# Swapping residues in a minibinder for a bacterial acyl-CoA thioester hydrolase

The target is a bacterial acyl-CoA thioester hydrolase.

Target sequence: MDEAKHKHIHRCTCRVLYGDTDAAGIVYNANYLRYFEIGRTELMREWVCSYRDIERMGIVLPVTECYTRFKAPAFYDDLLVIETTVSELKKLTCRFNYRICRHDPEAERLQLLVKGYSVHASVTREGKLTPLPVDIVEKLQSVLS

Starting binder sequence: GASPFDLEIRFRFEYDEDSGSGEPKRAHVTVVLPGSKRLESYDAPADFAAAFAVFLEVLARFR

Computed backbone of the complex, before any changes:
């Protein structure tokens, strides 16, 4: 029997703090990039290995592309659910997709606020492109969505 | 400061096809306004930290 294709969506939560917002309680657009970073950092820690461990191998993963579409604002004290996927894996790059949603506890639903993606290149500390180690590539492949 | 509604913004490096080093040639920041699809583009240095700083600077203009 064929296994159904399983989509690997990583989820973590974040409470919007005053420090994230302007005087009206609206999250500054740049902070959504920080929420993306939280999502991919925890995805990598849980499913692959931490960025700290990758850096100890002499590899850094700088952002080479970042896309953000702002559909609705987040407000102070919102509970955000950060949904992150690994959407593309190439020899020298990987791509994460993001959805930042507001959790409505009464409706048990998520409202999409912001979506986007980031692409990261694998480079040495000297700036030279280098493939990720095979075991890391295998783990990323196993959660590819 | 209210956050923009239905705004798209993109940051991307442009590479030399033959360099082999993977070092970017330049970076582009593109803003696309919904509806009109009007495109605004900004050049940025071929340095990851400096280019990302330009991206954040452009993003702040739409807050």
């Amino acid at each position: 029997m064929d296994e159904a294709k399983h989509k690997h969506i990583h989820r973590c939560t974040c409470r919007v703090l005053y420090g994230d917002t302007d005087a009206a309680g609206i999250v500054y657009n740049a902070n959504y990039l920080r929420y993306f970073e939280i999502g991919r950092t925890e995805l990598m820690r849980e499913w692959v290995c931490s960025y700290r461990d990758i850096e100890r191998m002499g590899i850094v993963l700088p952002v080479t592309e970042c896309y953000t579409r702002f559909k609705a604002p987040a407000f102070y004290d919102d509970l955000l659910v950060i949904e992150t996927t690994v959407s593309e894996l190439k020899k020298l790059t990987c791509r994460f997709n993001y959805r930042i949603c507001r959790h409505d506890p009464e409706a048990e639903r998520l409202q999409l606020l912001v979506k986007g993606y980031s692409v990261h290149a694998s480079v040495t500390r000297e700036g030279k492109l280098t493939p990720l180690p095979v075991d890391i590539v295998e783990k990323l492949q196993s959660v590819l969505s | 400061g209210a956050s923009p509604f239905d705004l798209e913004i993109r940051f991307r490096f442009e590479y030399d096809e033959d360099s082999g080093s993977g070092e970017p040639k330049r970076a582009h920041v593109t803003v696309v306004l919904p509806g009109s699809k009007r495109l605004e583009s900004y050049d940025a240095p071929a340095d990851f930290a400096a280019a990302f700083a330009v991206f954040l600077e452009v993003l702040a203009r739409f807050r």

All structures here are computed rather than measured, as is every verdict on whether a swap strengthens binding, weakens it or leaves it alone.

## Trial 1: P4R

The binder's P4 sits in a loop and only grazes target F70. What happens when it becomes arginine?

Prediction: The swap is predicted to be harmless. R4 finds no lasting partner, which may be why its charge matters little, although binder F52 now meets target L33. The starting design remains the incumbent, the best design so far, on which each new trial is built.

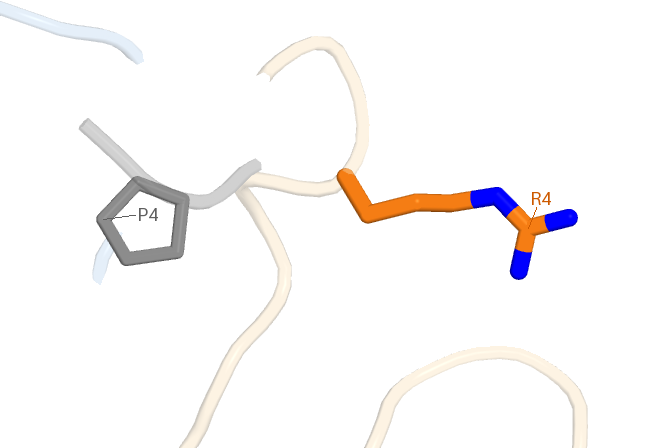
P4R, with the old binder overlaid on the new pose: the old side chain is gray and the new one orange, while target residues, blue in the close-ups, are too distant to appear here. In every panel, a dashed line is a polar contact in that particular model; the discussion ignores those that don't recur across predictions.

## Trial 2: F13Y+G22E

F13, in the binder's first strand, rests against target T64, and their backbones share a hydrogen bond. Binder loop residue G22 brushes target L129. How do tyrosine and glutamate fare in their places?

Prediction: Predicted binding is unchanged, and the incumbent stays. Both new residues repeat the old contacts, a likely reason for the tie. Elsewhere, binder F48 and R63 reach target V123 and D22, respectively, while binder F11 stops pressing against target C66.

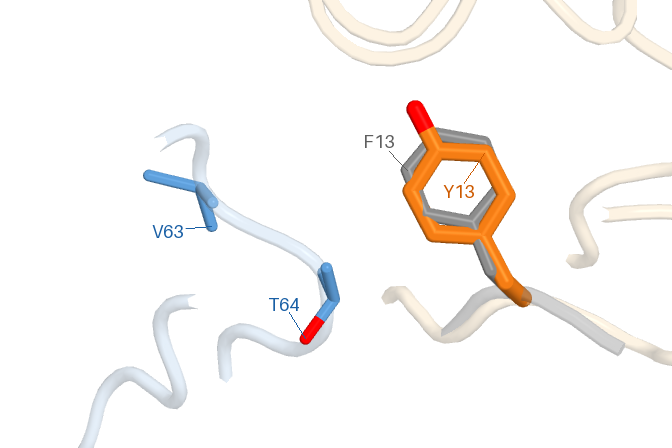
F13Y beside target V63 and T64.

## Trial 3: F13Y

What does tyrosine do alone at binder position 13, where phenylalanine lies against target T64 and pairs with its backbone?

Prediction: It makes no appreciable difference to predicted binding and is not kept. Y13 holds T64 in the same two ways, and its added hydroxyl appears to find no use.

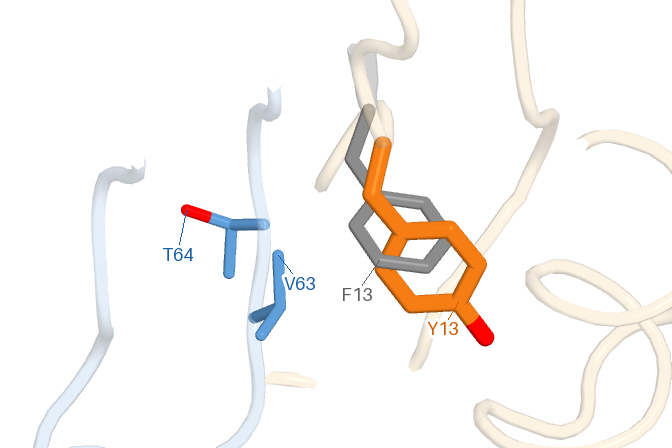
F13Y, shown with target V63 and T64.

## Trial 4: G1K

G1, at the binder's amino terminus, has no stable contact with the target. Does a lysine here matter?

Prediction: This is neither a better nor a poorer predicted binder, so the incumbent stands. K1 also lacks a steady partner, and its charge is probably too remote to count.

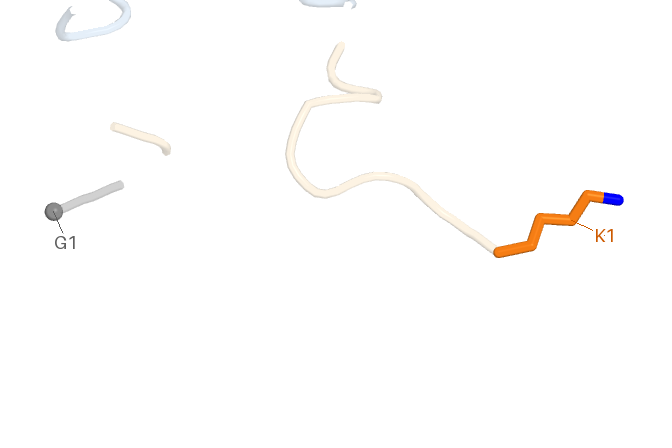
G1K, with the old binder overlaid on the new pose and no target residue near enough to draw.

## Trial 5: S3A+R10L

Binder loop residue S3 skims target P73. R10, in the binder's first strand, forms a salt bridge with target E65 and leans on target Y67. What comes of making both nonpolar?

Prediction: Together the swaps are predicted to be harmless, and neither is carried forward. A3 has no lasting contact, and L10 keeps Y67 but gives up the salt bridge. This suggests that the bridge is dispensable when a nonpolar side chain still covers the tyrosine.

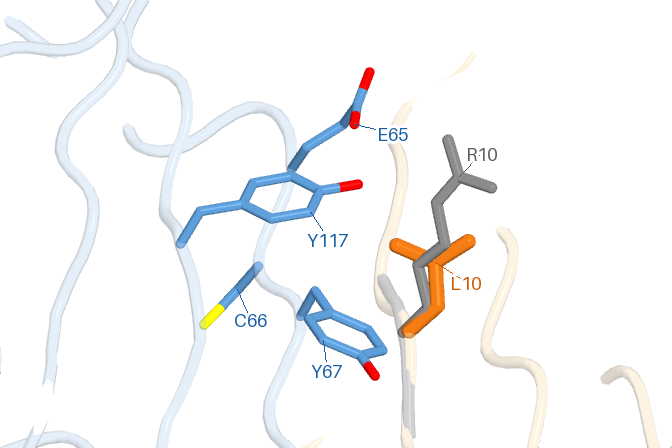
R10L among target E65, C66, Y67 and Y117.

## Trial 6: I9L+F11D

In the binder's first strand, I9 pairs with the backbone of target T68 and touches target F70. Binder F11 pairs with target C66 and lies across the stretch from V63 to C66. How does the strand respond to leucine and aspartate?

Prediction: Predicted binding is reduced, and the incumbent stays. The variant cannot be placed reliably on the target, so its contacts are unknown. Burying a charge where a hydrophobic ring sat is a plausible cost, but I9L may contribute too.

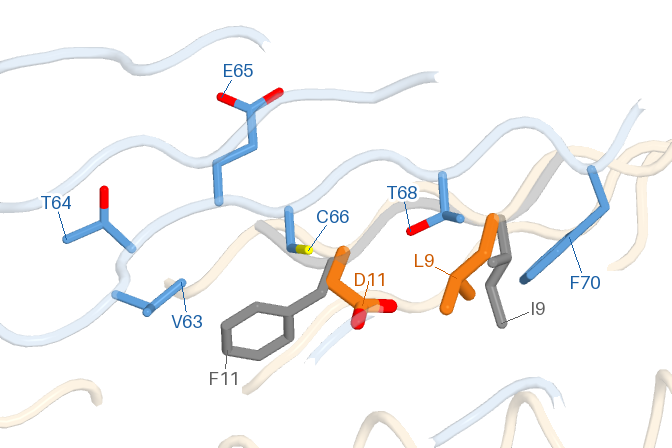
I9L+F11D with target V63, T64, E65, C66, T68 and F70.

## Trial 7: F11L

Binder F11 spreads over target V63, T64, E65 and C66 and makes a backbone hydrogen bond with C66. What if it becomes leucine, smaller but still hydrophobic?

Prediction: Predicted binding is improved, making this the new incumbent. L11 retains the backbone bond without the ring's packing. Binder R63 settles against target D22, and binder E8 loses its salt bridge to target R69. These contacts do not readily explain the gain; perhaps leucine fits beside the paired strands with less strain.

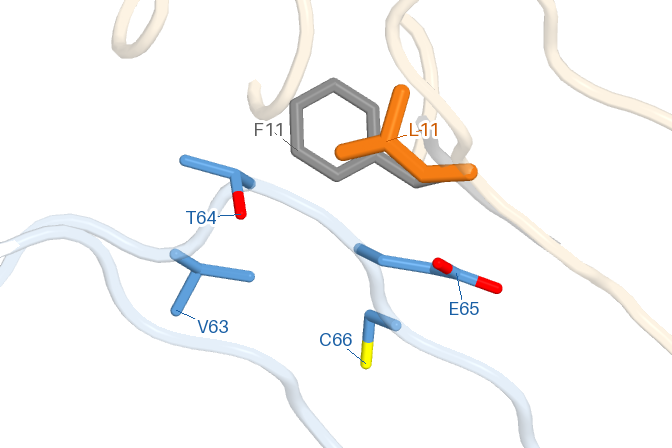
F11L next to target V63, T64, E65 and C66.

## Trial 8: P4Y

In the incumbent, loop residue P4 has no steady partner on the target. What does a tyrosine do there?

Prediction: The swap is predicted to be neutral, and proline stays. Y4 only brushes target N29 and F70, probably too lightly to bury much of its ring.

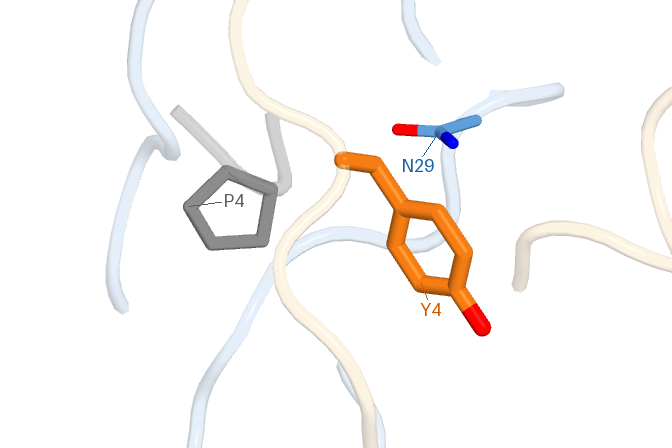
P4Y near target N29.

## Trial 9: L7I+R63Q

L7, in the binder's first strand, lies against target F70 and pairs with its backbone. The binder's terminal R63 touches target D22, forms a salt bridge with it, and shares a backbone hydrogen bond with target N29. What follows from swapping both?

Prediction: The result is a poorer predicted binder and is set aside. I7 keeps the backbone bond but loses the packing against F70. Q63 leaves D22, hydrogen-bonds to the backbones of target V27 and N29, and rests against Y28 and N29. Either lost interaction could be responsible.

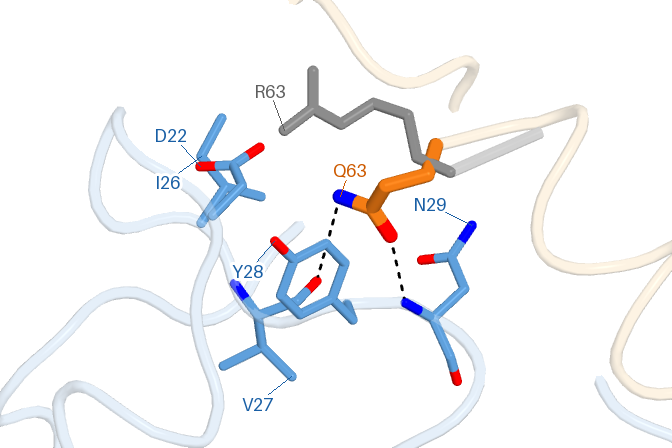
R63Q with target D22, I26, V27, Y28 and N29.

## Trial 10: R10L+F52Y

Binder R10 now leans on target Y67 and hydrogen-bonds to target Y117, while F52, in the binder's helix, touches target L33. How do leucine and tyrosine compare?

Prediction: Predicted binding is stronger, and both swaps enter the incumbent. L10 lies against target E65 and Y67, and Y52 meets target V63 instead of L33. Binder R63 loses its packing against target D22. Because R10L is part of a neutral pair in trial 5, F52Y may be the larger contributor, but neither is tested alone.

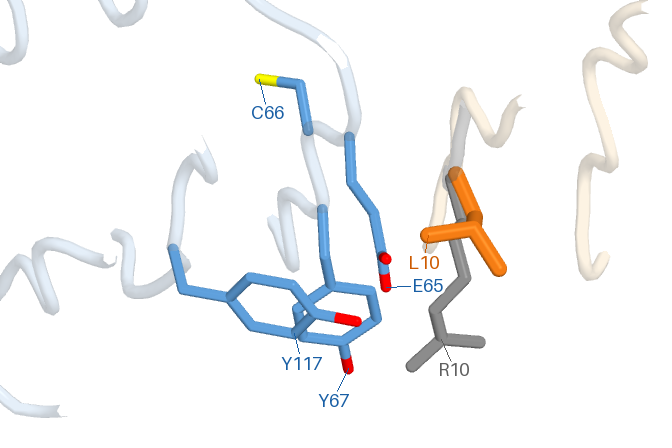
R10L alongside target E65, C66, Y67 and Y117.

## Trial 11: E8S

E8, in the binder's first strand, hydrogen-bonds to target Y67 and nestles against both Y67 and R69. What is the effect of shortening it to serine?

Prediction: The swap is predicted to be harmful, so E8 stays. S8 still touches both residues but lacks the hydrogen bond, probably because it is too short. Binder R63 also loses its salt bridge to target D22, though binder K37 no longer sits near the like charge of target R69.

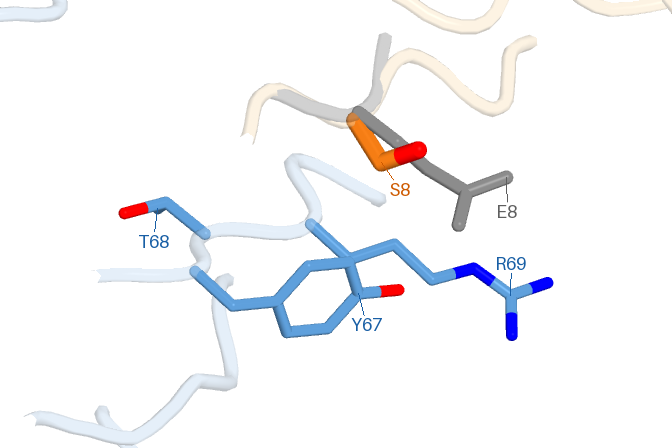
E8S beside target Y67, T68 and R69.

## Trial 12: E8A+L11A

Binder E8 engages target Y67 and R69, and binder L11, along the same strand, pairs with the backbone of target C66. What if both become alanine?

Prediction: Predicted binding is far weaker, and the incumbent is retained. No dependable bound arrangement emerges from which to read contacts. Removing a hydrogen-bonding group and hydrophobic bulk may both hurt, as may alanine's weak preference for strands.

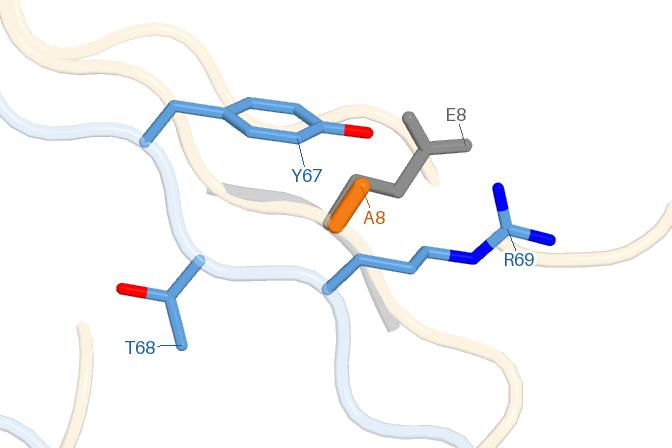
E8A with target Y67, T68 and R69.

## Trial 13: S21E+R63Q

Binder loop residue S21 grazes target L129. Binder R63 forms a salt bridge with target D22, touches I26 and hydrogen-bonds to the backbone of V27. What do glutamate and glutamine do in their places?

Prediction: This is a better predicted binder, and it becomes the incumbent. E21 lightly touches target L92 and L129. Q63 hydrogen-bonds to the backbones of target V27 and N29 and leans on Y28. A neutral amide may suit that loop's backbone, though the gain cannot be assigned to either swap alone.

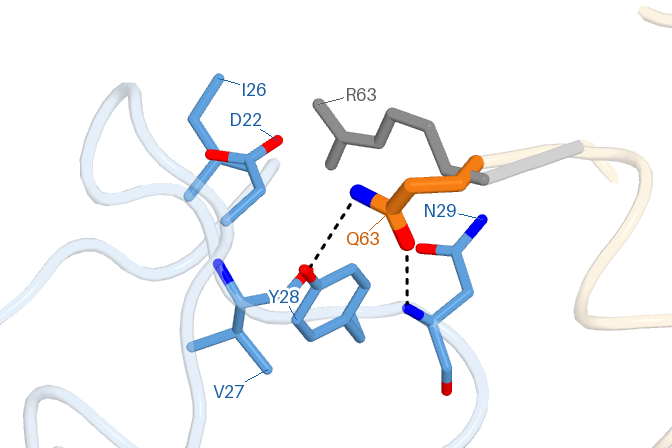
R63Q among target D22, I26, V27, Y28 and N29.

## Trial 14: F48L

F48, in the binder's helix, presses against target P62 and T64. How does leucine fare in place of the ring?

Prediction: Predicted binding is sharply reduced, and F48 stays. L48 only skims target P62 and V63, suggesting that this patch needs the reach and broad face of a ring. A backbone hydrogen bond regained between binder F13 and target T64 does not make up the difference.

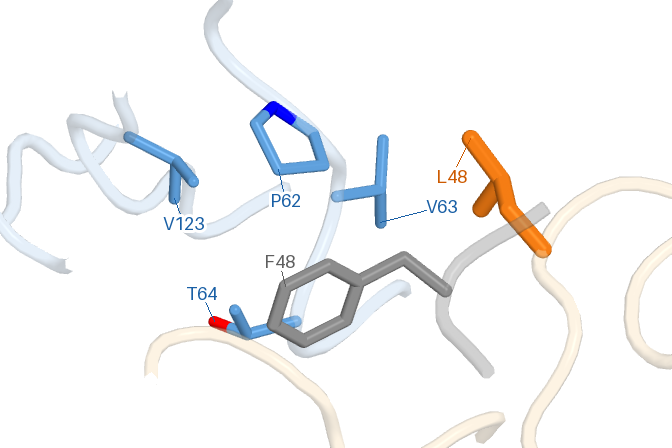
F48L with target P62, V63, T64 and V123.

## Trial 15: E8A+L11F

Binder E8 hydrogen-bonds to target Y67 and touches Y67 and R69, while binder L11 pairs with target C66. What happens with alanine at 8 and the original phenylalanine at 11?

Prediction: The pair is predicted to be very harmful and is dropped. A8 touches both partners but loses the hydrogen bond. F11 again covers target V63 through C66, binder I9 reaches target F70, and binder F13 pairs with target T64. Despite these added contacts, trials 7 and 11 suggest that each swap carries a cost.

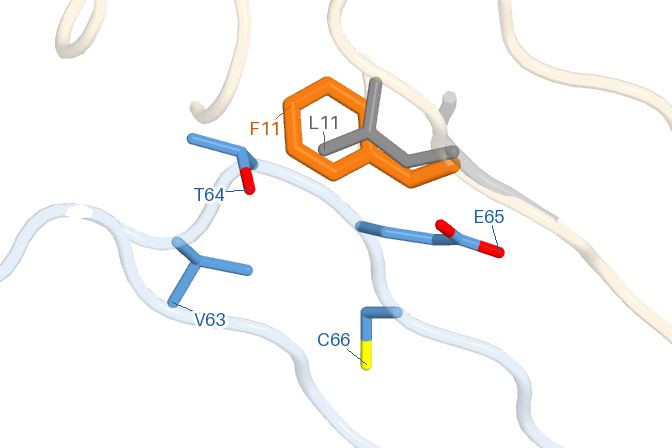
L11F beside target V63, T64, E65 and C66.

## Trial 16: E8Y

Binder E8 lies against target Y67 and R69, with a hydrogen bond to the former. What does a large aromatic side chain do here?

Prediction: It yields a much poorer predicted binder, so the incumbent stands. Y8 touches both residues without the hydrogen bond, and binder F48 gains contact with target V123. Since small and large replacements both fall short, the carboxylate probably matters, bonding to Y67 and complementing the positive R69.

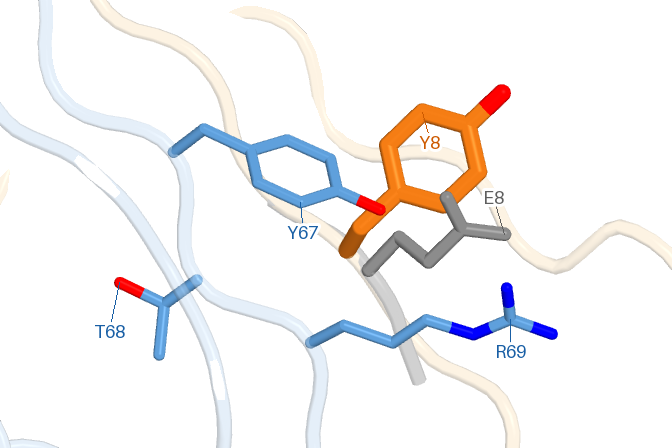
E8Y next to target Y67, T68 and R69.

## Trial 17: L7I+E23G

Binder strand residue L7 rests on target F70 and pairs with its backbone, and binder loop residue E23 brushes target L129. What comes of isoleucine and glycine at these sites?

Prediction: Predicted binding is much weaker, and neither swap is kept. I7 preserves both interactions, G23 has no stable contact, and binder I9 gains contact with F70, so the contacts do not explain the drop. L7I also appears in trial 9, which casts suspicion on its branched shape, but glycine could loosen the loop as well.

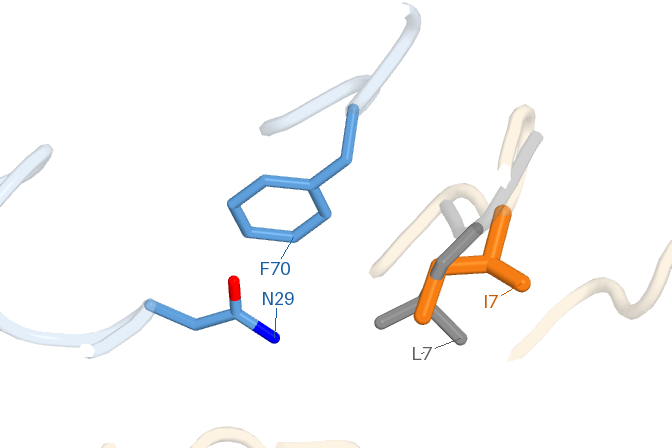
L7I with target N29 and F70.

## Trial 18: F13H

In the incumbent's first strand, F13 touches target T64 without a steady backbone bond. What if it becomes histidine?

Prediction: The swap is predicted to be helpful and joins the incumbent. H13 still lies against T64, restores the bond between the backbones, and adds another hydrogen bond to T64's backbone. A ring nitrogen probably supplies an interaction that neither phenylalanine nor tyrosine makes here.

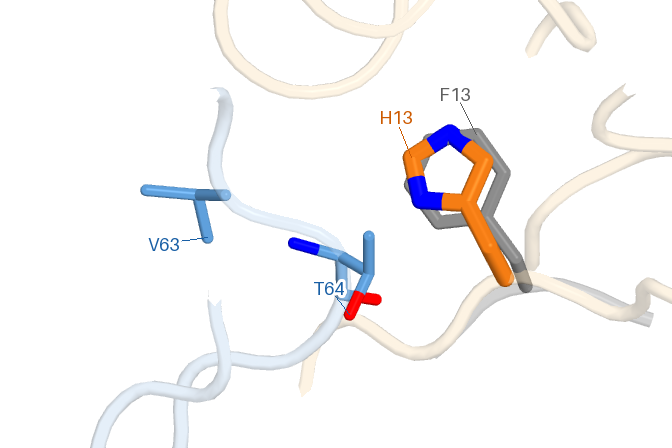
F13H beside target V63 and T64.

## Trial 19: F62Y

Binder F62, in the loop after the helix, hydrogen-bonds through its backbone to target N29. Does adding a hydroxyl to its ring matter?

Prediction: Predicted binding is essentially unchanged, and F62 stays. Y62 merely grazes N29, suggesting that this hydrogen bond contributes little.

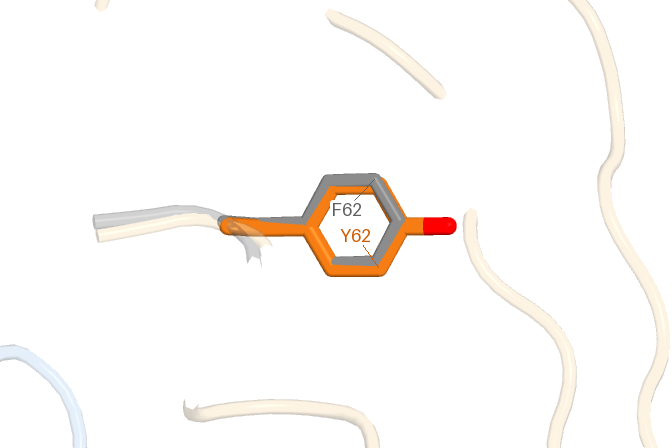
F62Y, with no target residue close enough to be shown.

## What does this target want from a binder?

The best design overall carries R10L+L11 in its first strand alongside H13, and its full set of swaps is R10L+F11L+F13H+S21E+F52Y+R63Q. It is a far better predicted binder than the start, and its interface is modelled with confidence.

Final binder sequence: GASPFDLEILLRHEYDEDSGEGEPKRAHVTVVLPGSKRLESYDAPADFAAAYAVFLEVLARFQ

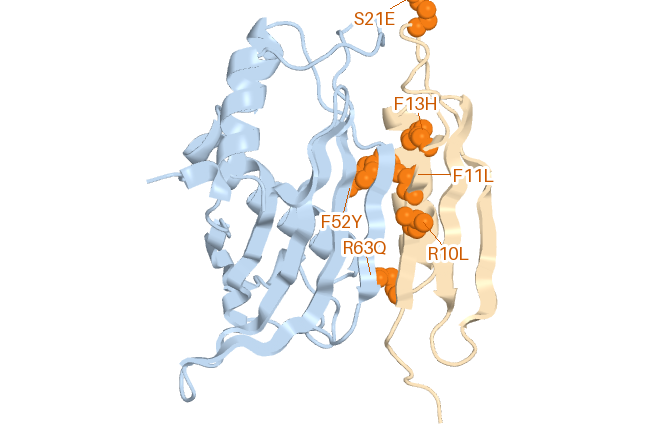
The whole final complex, with the target pale blue, the binder pale orange and side chains that differ from the start as orange spheres.

The predictions favor a binder strand whose positions 7, 9, 11 and 13 pair with the backbones of target F70, T68, C66 and T64. Along it, they prefer glutamate at 8 to engage target Y67 and R69, leucine over phenylalanine at 11, and histidine at 13 for its extra hydrogen bond. Leucine at 10 can cover target Y67 without a salt bridge.

On the binder's helix, they favor a phenylalanine at 48 against target P62 and T64. Binder F55, L56 and L59 form a hydrophobic surface around target L33, though none is varied. Tyrosine at 52, against target V63, and glutamine at 63, against target Y28 and N29, are favored only as members of paired swaps.

The predictions argue against removing the carboxylate at binder position 8 or shrinking the ring at 48. Less directly, paired swaps warn against aspartate or alanine at 11 and isoleucine in place of leucine at 7. The swaps tried at binder positions 1, 3, 4 and 62 offer no predicted gain.